# Changes to a minibinder against a Spo0A homolog

Target, a stage 0 sporulation protein A homolog from Eubacteriales: MRNIIIISKNDELKRQLTSILTCTGYPHIYSSYDCMKTLSLVYRLNPKLIIIDMELPSIIFNDLLKLFSQPMKKIMLFIAPHSDVDANILILIKKGYSHFVIHPITEQLLINQVKEIMDQDNS

Starting binder, a 65-residue minibinder: MVSPETQAAFDALLAAAREHGKSSPAIYARFDELAEVFKRAWRRDFGSPIRVTYEQVEKLVAEDQ

Structure prediction before any mutation:
């Protein structure tokens, strides 16, 4: 089962992502923005993809990143706003994160990254 | 995803920022050349521009302390 967790407080973004993912064949979607709920979902679901909204408040975003082990970095996809987060993107690259979608989100951009993550054999 | 080319260009930016002689015109010129390589590779990987400044990369290097 290919479970997806979306971590965001933005209802419009969550609806957009869910619509694209469902229409593309990924219907098992769960959402959270709370560290404890996120940890519970990760443990219970063993997700194949975790999508994180970089517009989360900095304290929540940083606390969430502390929850994830090195192997989980391969399944993390960051949704980056079109401004003010370039420094945060550089930090994430330095930490070993590889998957990003930059606003404005298109179906093509999102699905390209999702398929790369879902089709990983190992690296 | 971040391709091997983009990762290598990023690593080169980190290496350039670690060198002694901050504020030297030669260091800034070299950084700008490496930044263009990184920005081009990033755009190929993600279809979007990214801003990279010496100060941003220097801060990343300093956080290793």
């Amino acid at each position: 089962m290919r479970n997806i967790i979306i971590i965001s407080k933005n209802d419009e973004l969550k609806r957009q992502l869910t619509s694209i993912l469902t229409c593309t064949g990924y219907p098992h979607i769960y959402s959270s923005y709370d560290c404890m709920k996120t940890l519970s979902l990760v443990y219970r679901l063993n997700p194949k993809l975790i999508i994180i909204d970089m517009e989360l408040p900095s304290i929540i975003f940083n606390d969430l990143l502390k929850l994830f082990s090195q192997p989980m970095k391969k399944i993390m996809l960051f949704i980056a706003p079109h401004s003010d987060v370039d420094a945060n993107i550089l930090i994430l690259i330095k930490k070993g994160y590889s998957h990003f979608v930059i606003h404005p989100i298109t179906e093509q951009l999102l699905i390209n990254q999702v398929k790369e993550i879902m089709d990983q054999d190992n690296s | 995803m971040v391709s091997p080319e983009t990762q290598a260009a990023f690593d080169a930016l980190l290496a350039a920022a670690r060198e002694h002689g901050k504020s030297s015109p030669a260091i800034y010129a070299r950084f700008d050349e490496l930044a263009e390589v990184f920005k081009r590779a990033w755009r190929r990987d993600f279809g979007s521009p990214i801003r990279v400044t010496y100060e941003q990369v220097e801060k990343l290097v300093a956080e290793d302390q």

The target site combines a helix bearing I89, L90, I91, I93 and K94 with a strand running from H99 to I102. Loop residues D84 to D86 and S98 flank it, along with helical L109, Q113 and E116. Binder F10, F38, W42 and F46 cover the nonpolar patch, while the binder's N-terminus lies beside target S98.

Every structure here is computed, and every binding outcome is a prediction drawn from those structures, not a measurement. Each step modifies the reference, meaning the best design so far.

## Step 1: F10->Q and I50->M

For the F10->Q, I50->M variant, predicted affinity falls far below that of the reference. Binder F10, in helix 1, rests on target L90, I93 and K94, and binder loop residue I50 touches target I89. The variant cannot be placed reliably on the target. A polar amide probably suits this patch poorly, but the two changes cannot be separated, and neither is kept.

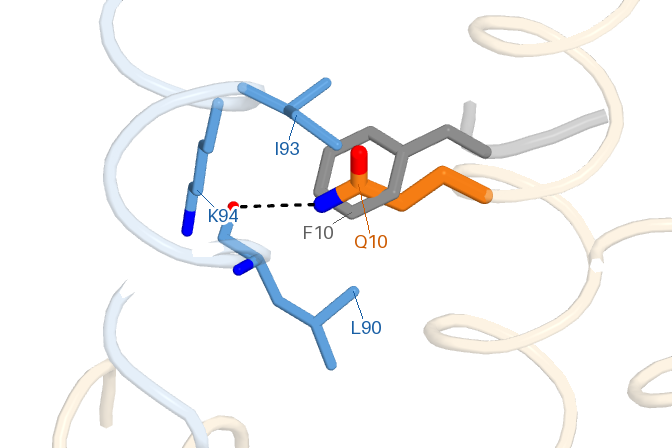
F10->Q is shown beside target L90, I93 and K94, with the old side chain gray, the new one orange and target residues blue. Throughout, dashed lines are the polar contacts of just the one model drawn; the discussion ignores those that don't recur across predictions.

## Step 2: R51->Y and V52->L

R51->Y with V52->L is expected to weaken binding. In this binder loop, R51 only grazes target D84 and L90, whereas Y51 settles against D84. L52 nearly loses the contact V52 makes with target L90. Trading nonpolar packing for a ring beside an acid may be unfavorable. The reference stands.

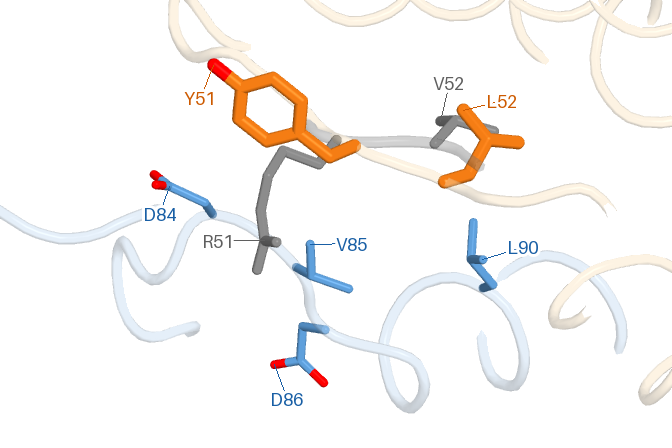
R51->Y and V52->L are shown with target D84, V85, D86 and L90.

## Step 3: F38->V

Bearing F38->V, the binder is predicted to bind much less strongly. F38 reaches from binder helix 2 to target L90 and I93, and with valine no dependable complex emerges. The shorter side chain probably leaves a hollow in the interface or the binder's core. F38 stays.

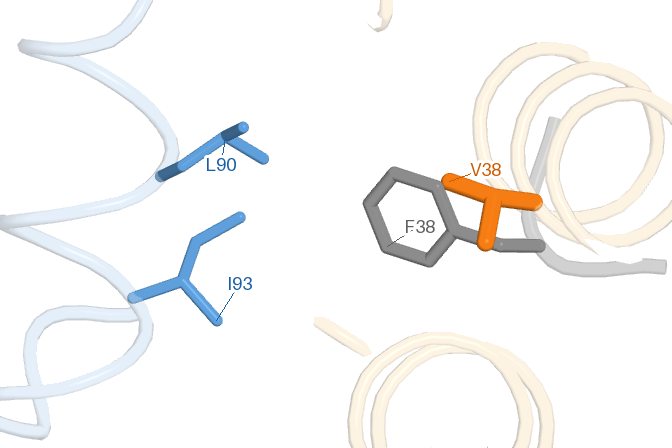
F38->V is shown with target L90 and I93.

## Step 4: M1->S and L14->E

Predicted affinity for the M1->S, L14->E variant stays about the same. At the binder's N-terminus, serine replaces methionine's packing on target E116 with a hydrogen bond and keeps the other contacts. In helix 1, E14 forms a salt bridge with target K94, which L14 only brushes, but binder R18 also moves near that positive charge. Gains and costs may cancel. The pair is not kept.

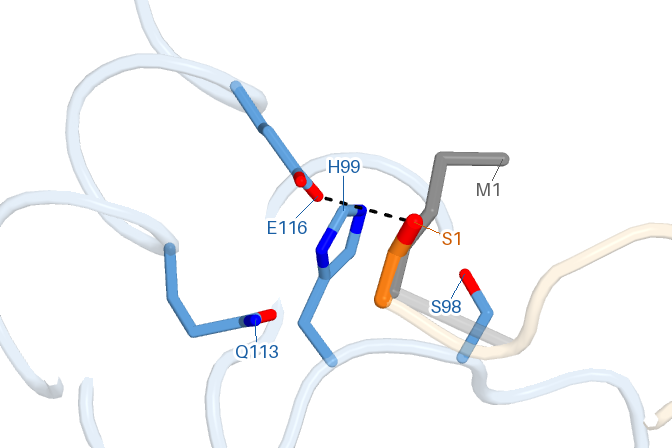
M1->S is shown with target S98, H99, Q113 and E116.

## Step 5: S48->Q

The S48->Q variant's modelled binding is stronger than that of the reference. Binder S48, in the loop after helix 2, simply touches target I102. The longer glutamine keeps that contact, hydrogen-bonds to the I102 backbone and reaches target L109. These additions apparently outweigh the lost packing of binder V52 on target L90 and binder L60 on target K94. This variant becomes the reference.

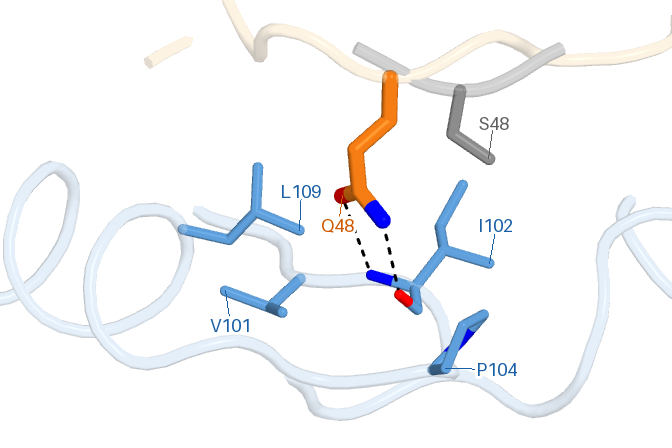
S48->Q is shown with target V101, I102, P104 and L109.

## Step 6: A16->F and L60->A

For the A16->F, L60->A variant, predicted affinity rises. Binder position 16, in helix 1, has no consistent target contact with either residue. In helix 3, A60 gives up leucine's contact with target I91 but retains L90 packing and a backbone hydrogen bond to K94.

Elsewhere, binder L14 gains contact with target K94, and binder I50 with target I102. Binder Q56 leaves target L90 and gains a hydrogen bond to the D84 backbone. The smaller alanine may let the binder settle differently, though neither change is tested alone. Both enter the reference.

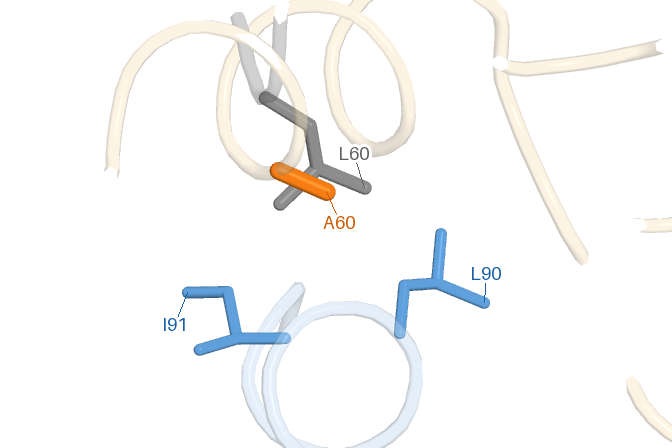
L60->A is shown with target L90 and I91.

## Step 7: Q48->V and R51->P

Q48->V with R51->P is expected to weaken binding greatly. Binder V48 loses glutamine's hydrogen bond and its packing on target I102 and L109. P51 touches target V85, where arginine only skims D84. Losing the Q48 contacts is a plausible cause, although proline may also distort the loop. Both are dropped.

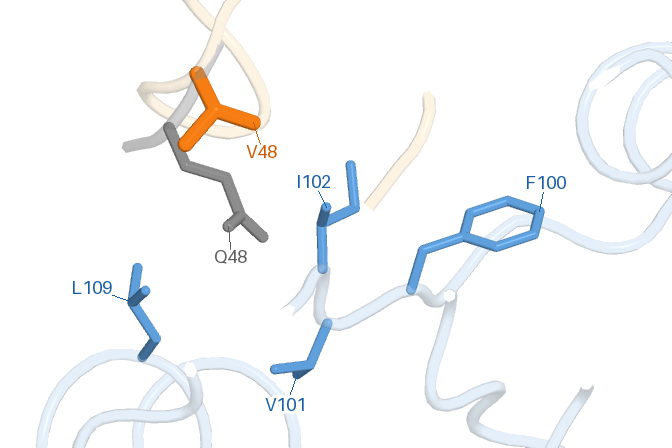
Q48->V is shown with target F100, V101, I102 and L109.

## Step 8: R51->Q and V57->I

Bearing R51->Q and V57->I, the binder is predicted to bind with about unchanged strength. Binder Q51 loses arginine's faint contact with target D84. In helix 3, I57 sits more fully against target L90 than valine does, and binder K59 gains a salt bridge with target D86. The contacts do not explain why these additions bring no benefit. The reference is unchanged.

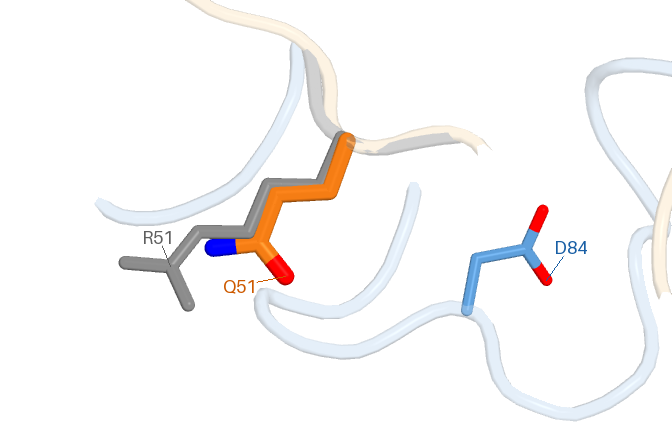
R51->Q is shown with target D84.

## Step 9: M1->F

Predicted affinity for the M1->F variant goes down. Like methionine, binder F1 lies against target S98, H99 and E116, but its backbone hydrogen bond goes to Q113 instead of E116. A rigid ring may fit this polar edge less easily than methionine or serine. M1 stays.

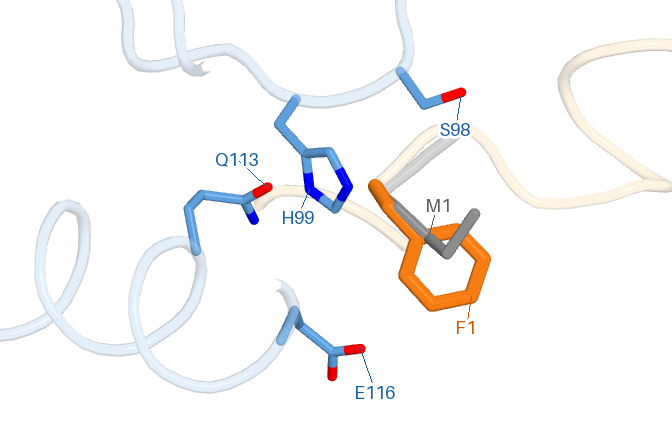
M1->F is shown with target S98, H99, Q113 and E116.

## Step 10: Q56->E

Modelled binding of the Q56->E variant is weaker than that of the reference. Q56, in binder helix 3, hydrogen-bonds to the backbone of target D84 and D86. Glutamate keeps the packing on V85, D86 and A87 but switches the D84 bond to V85. It also puts a negative charge beside two aspartates, the likely cost. Q56 is retained.

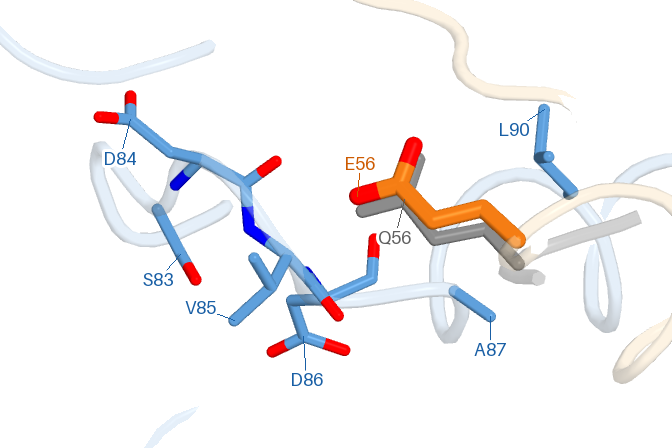
Q56->E is shown with target D84, V85, D86 and A87.

## Step 11: F46->V and T53->Y

For the F46->V, T53->Y variant, predicted affinity falls sharply. F46, in binder helix 2, lies on target F100 and Q113, while binder loop residue T53 makes no lasting contact. The variant has no reliable bound arrangement. Loss of aromatic packing is a likely cause, though Y53 may contribute. Neither is kept.

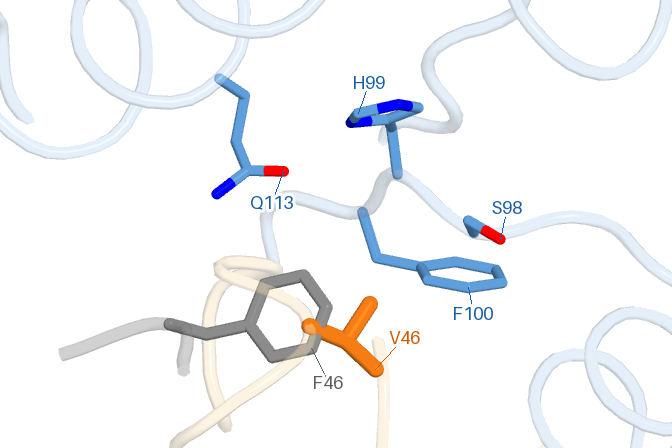
F46->V is laid onto the earlier design's pose, with target S98, H99, F100 and Q113.

## Step 12: V2->N

V2->N is expected to weaken binding severely. Binder V2 pairs its backbone with that of target S98. Asparagine still touches S98 but loses the hydrogen bond, and binder M1 loses its S98 packing. Valine's preference for an extended backbone probably helps hold the terminus in place. V2 stays.

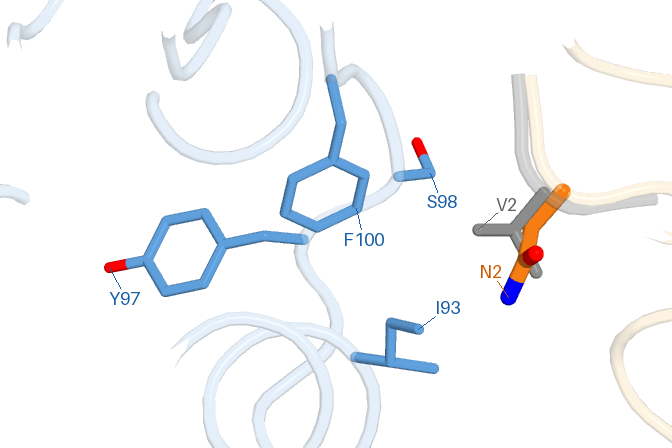
V2->N is shown with target I93, Y97, S98 and F100.

## Step 13: L14->R and F46->Y

Bearing L14->R and F46->Y, the binder is predicted to bind far less strongly. Binder R14 touches target K94 as leucine does, but brings a like charge. Y46 keeps the F100 and Q113 contacts, and also touches target S98 and hydrogen-bonds to its backbone. Binder V2 gains target I93, while M1 loses its S98 and H99 packing and its bond to E116. Charge repulsion and a disturbed terminus could both matter. The pair is discarded.

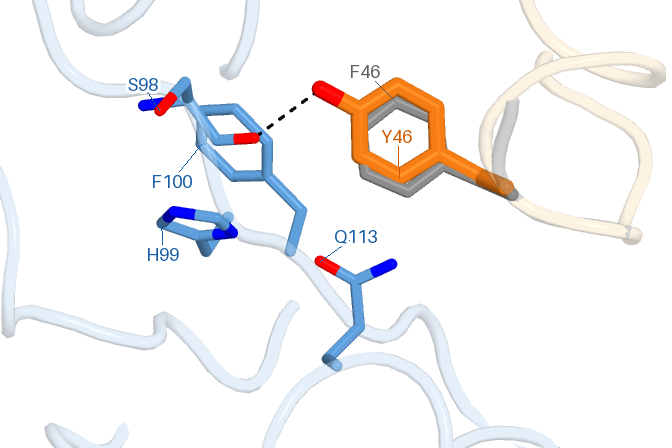
F46->Y is shown with target S98, H99, F100 and Q113.

## Step 14: F46->S

Predicted affinity for the F46->S variant drops steeply. The binder's ring no longer covers target F100 and Q113, and no trustworthy pose is found. Small, polar serine presumably cannot fill that space. Made alone, this change points to F46 as an anchor, and F46 stays.

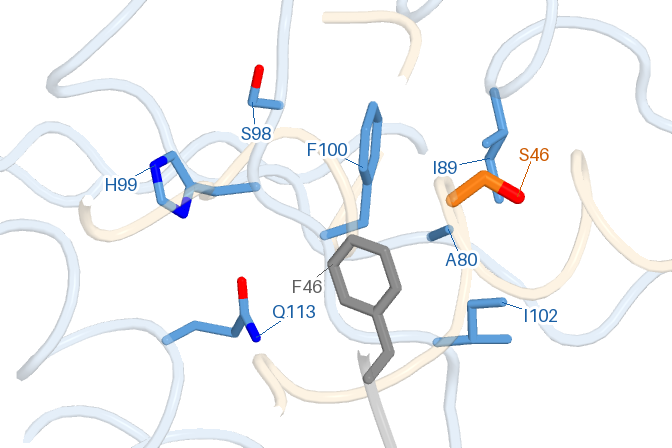
F46->S is laid onto the earlier design's pose, with target S98, F100, I102 and Q113.

## Step 15: F10->Y

The F10->Y variant's computed binding is on par with that of the reference. Binder Y10 preserves the packing on target L90, I93 and K94 and adds hydrogen bonds to the L90 and K94 backbone. Binder W42 loses contact with target I93, which may offset them. The position appears to tolerate a hydroxyl when the ring remains. The reference keeps F10.

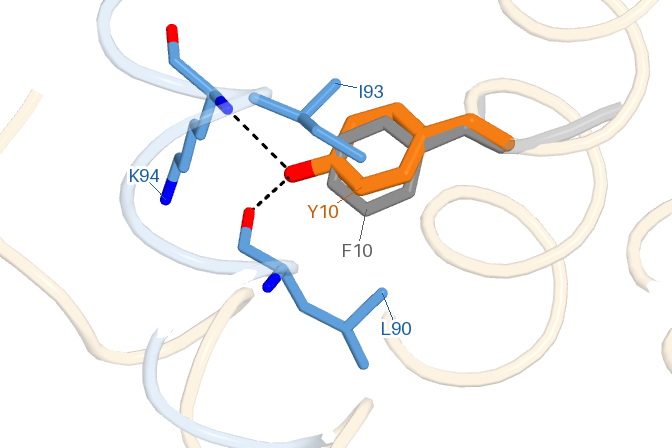
F10->Y is shown with target L90, I93 and K94.

## Step 16: M1->L and F46->I

For the M1->L, F46->I variant, predicted affinity falls a long way. Binder L1 keeps target H99 and the backbone bond to E116, but no longer packs against S98 or E116. I46 only skims target S98, F100, L109 and Q113. Binder I50 also loses target I102, and binder Q56 its bond to D84. Nonpolar character alone seems insufficient at position 46, though L1 may share the cost. Both are dropped.

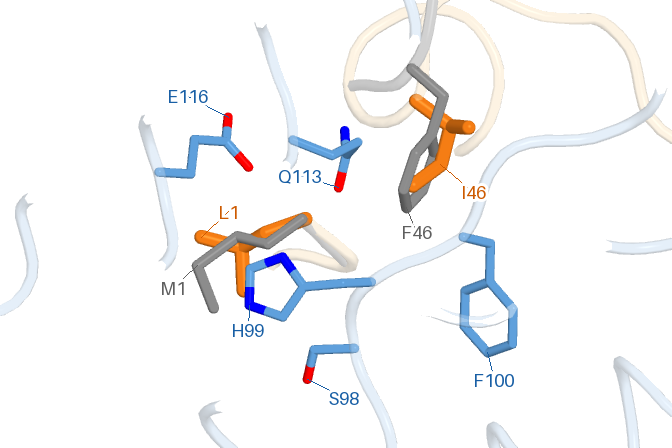
M1->L and F46->I are shown with target S98, H99, F100, Q113 and E116.

## Step 17: F46->Y

F46->Y alone is expected to weaken binding. As in step 13, binder Y46 keeps target F100 and Q113 and bonds to the S98 backbone, while binder V2 gains I93. Binder M1 gains a backbone bond to S98 but again loses its S98 and H99 packing and its E116 bond. The hydroxyl appears to displace the terminus. The loss is smaller than in step 13, suggesting that R14 adds its own penalty. F46 stays.

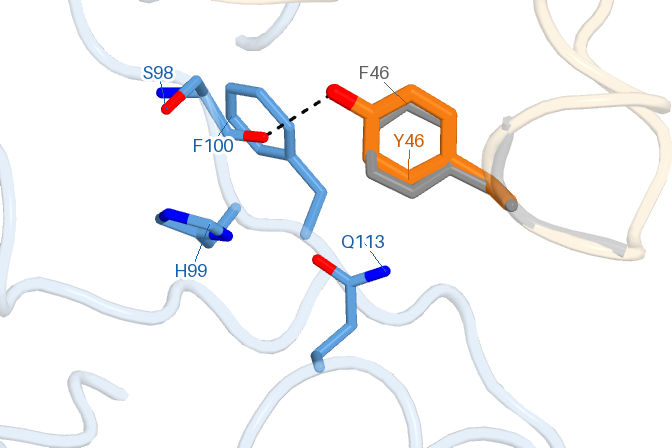
F46->Y is shown with target S98, H99, F100 and Q113.

## Final design

The best design comes from step 6. It carries A16->F, S48->Q and L60->A, and its predicted binding is far stronger than that of the starting binder, with a confidently modelled interface.

Final sequence: MVSPETQAAFDALLAFAREHGKSSPAIYARFDELAEVFKRAWRRDFGQPIRVTYEQVEKAVAEDQ

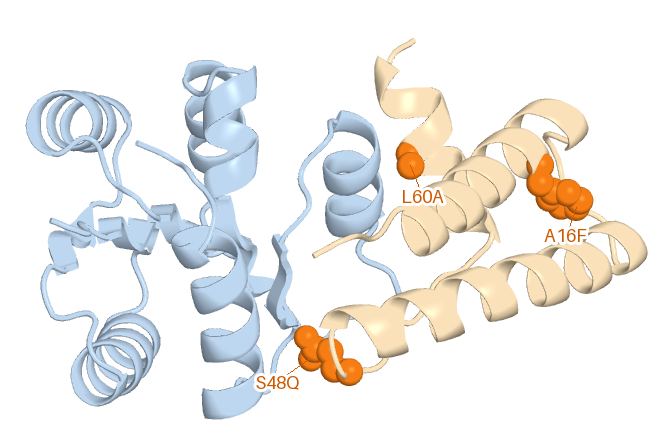
The final complex is shown with the target pale blue, the binder pale orange and side chains that differ from the start as orange spheres.

## What the target wants

The predictions favor aromatic cover for target I89, L90, I93 and F100. Phenylalanine is preferred at binder positions 38 and 46, and position 10 accepts phenylalanine or tyrosine. Binder W42 also spans this patch but is never varied.

Around the edges, they favor neutral glutamines that reach the target backbone: binder Q48 at I102, and binder Q56 at the acidic D84 to D86 loop. Binder V2 maintains backbone pairing with target S98, with methionine beside it at position 1. A60 is favored together with F16, though their separate contributions are unknown.

They disfavor smaller residues at binder positions 38 and 46, tyrosine at 46, phenylalanine at 1, asparagine at 2, glutamate at 56 and probably arginine at 14, beside target K94. An added hydrogen bond or salt bridge does not by itself ensure higher predicted affinity, particularly when neighboring contacts are lost.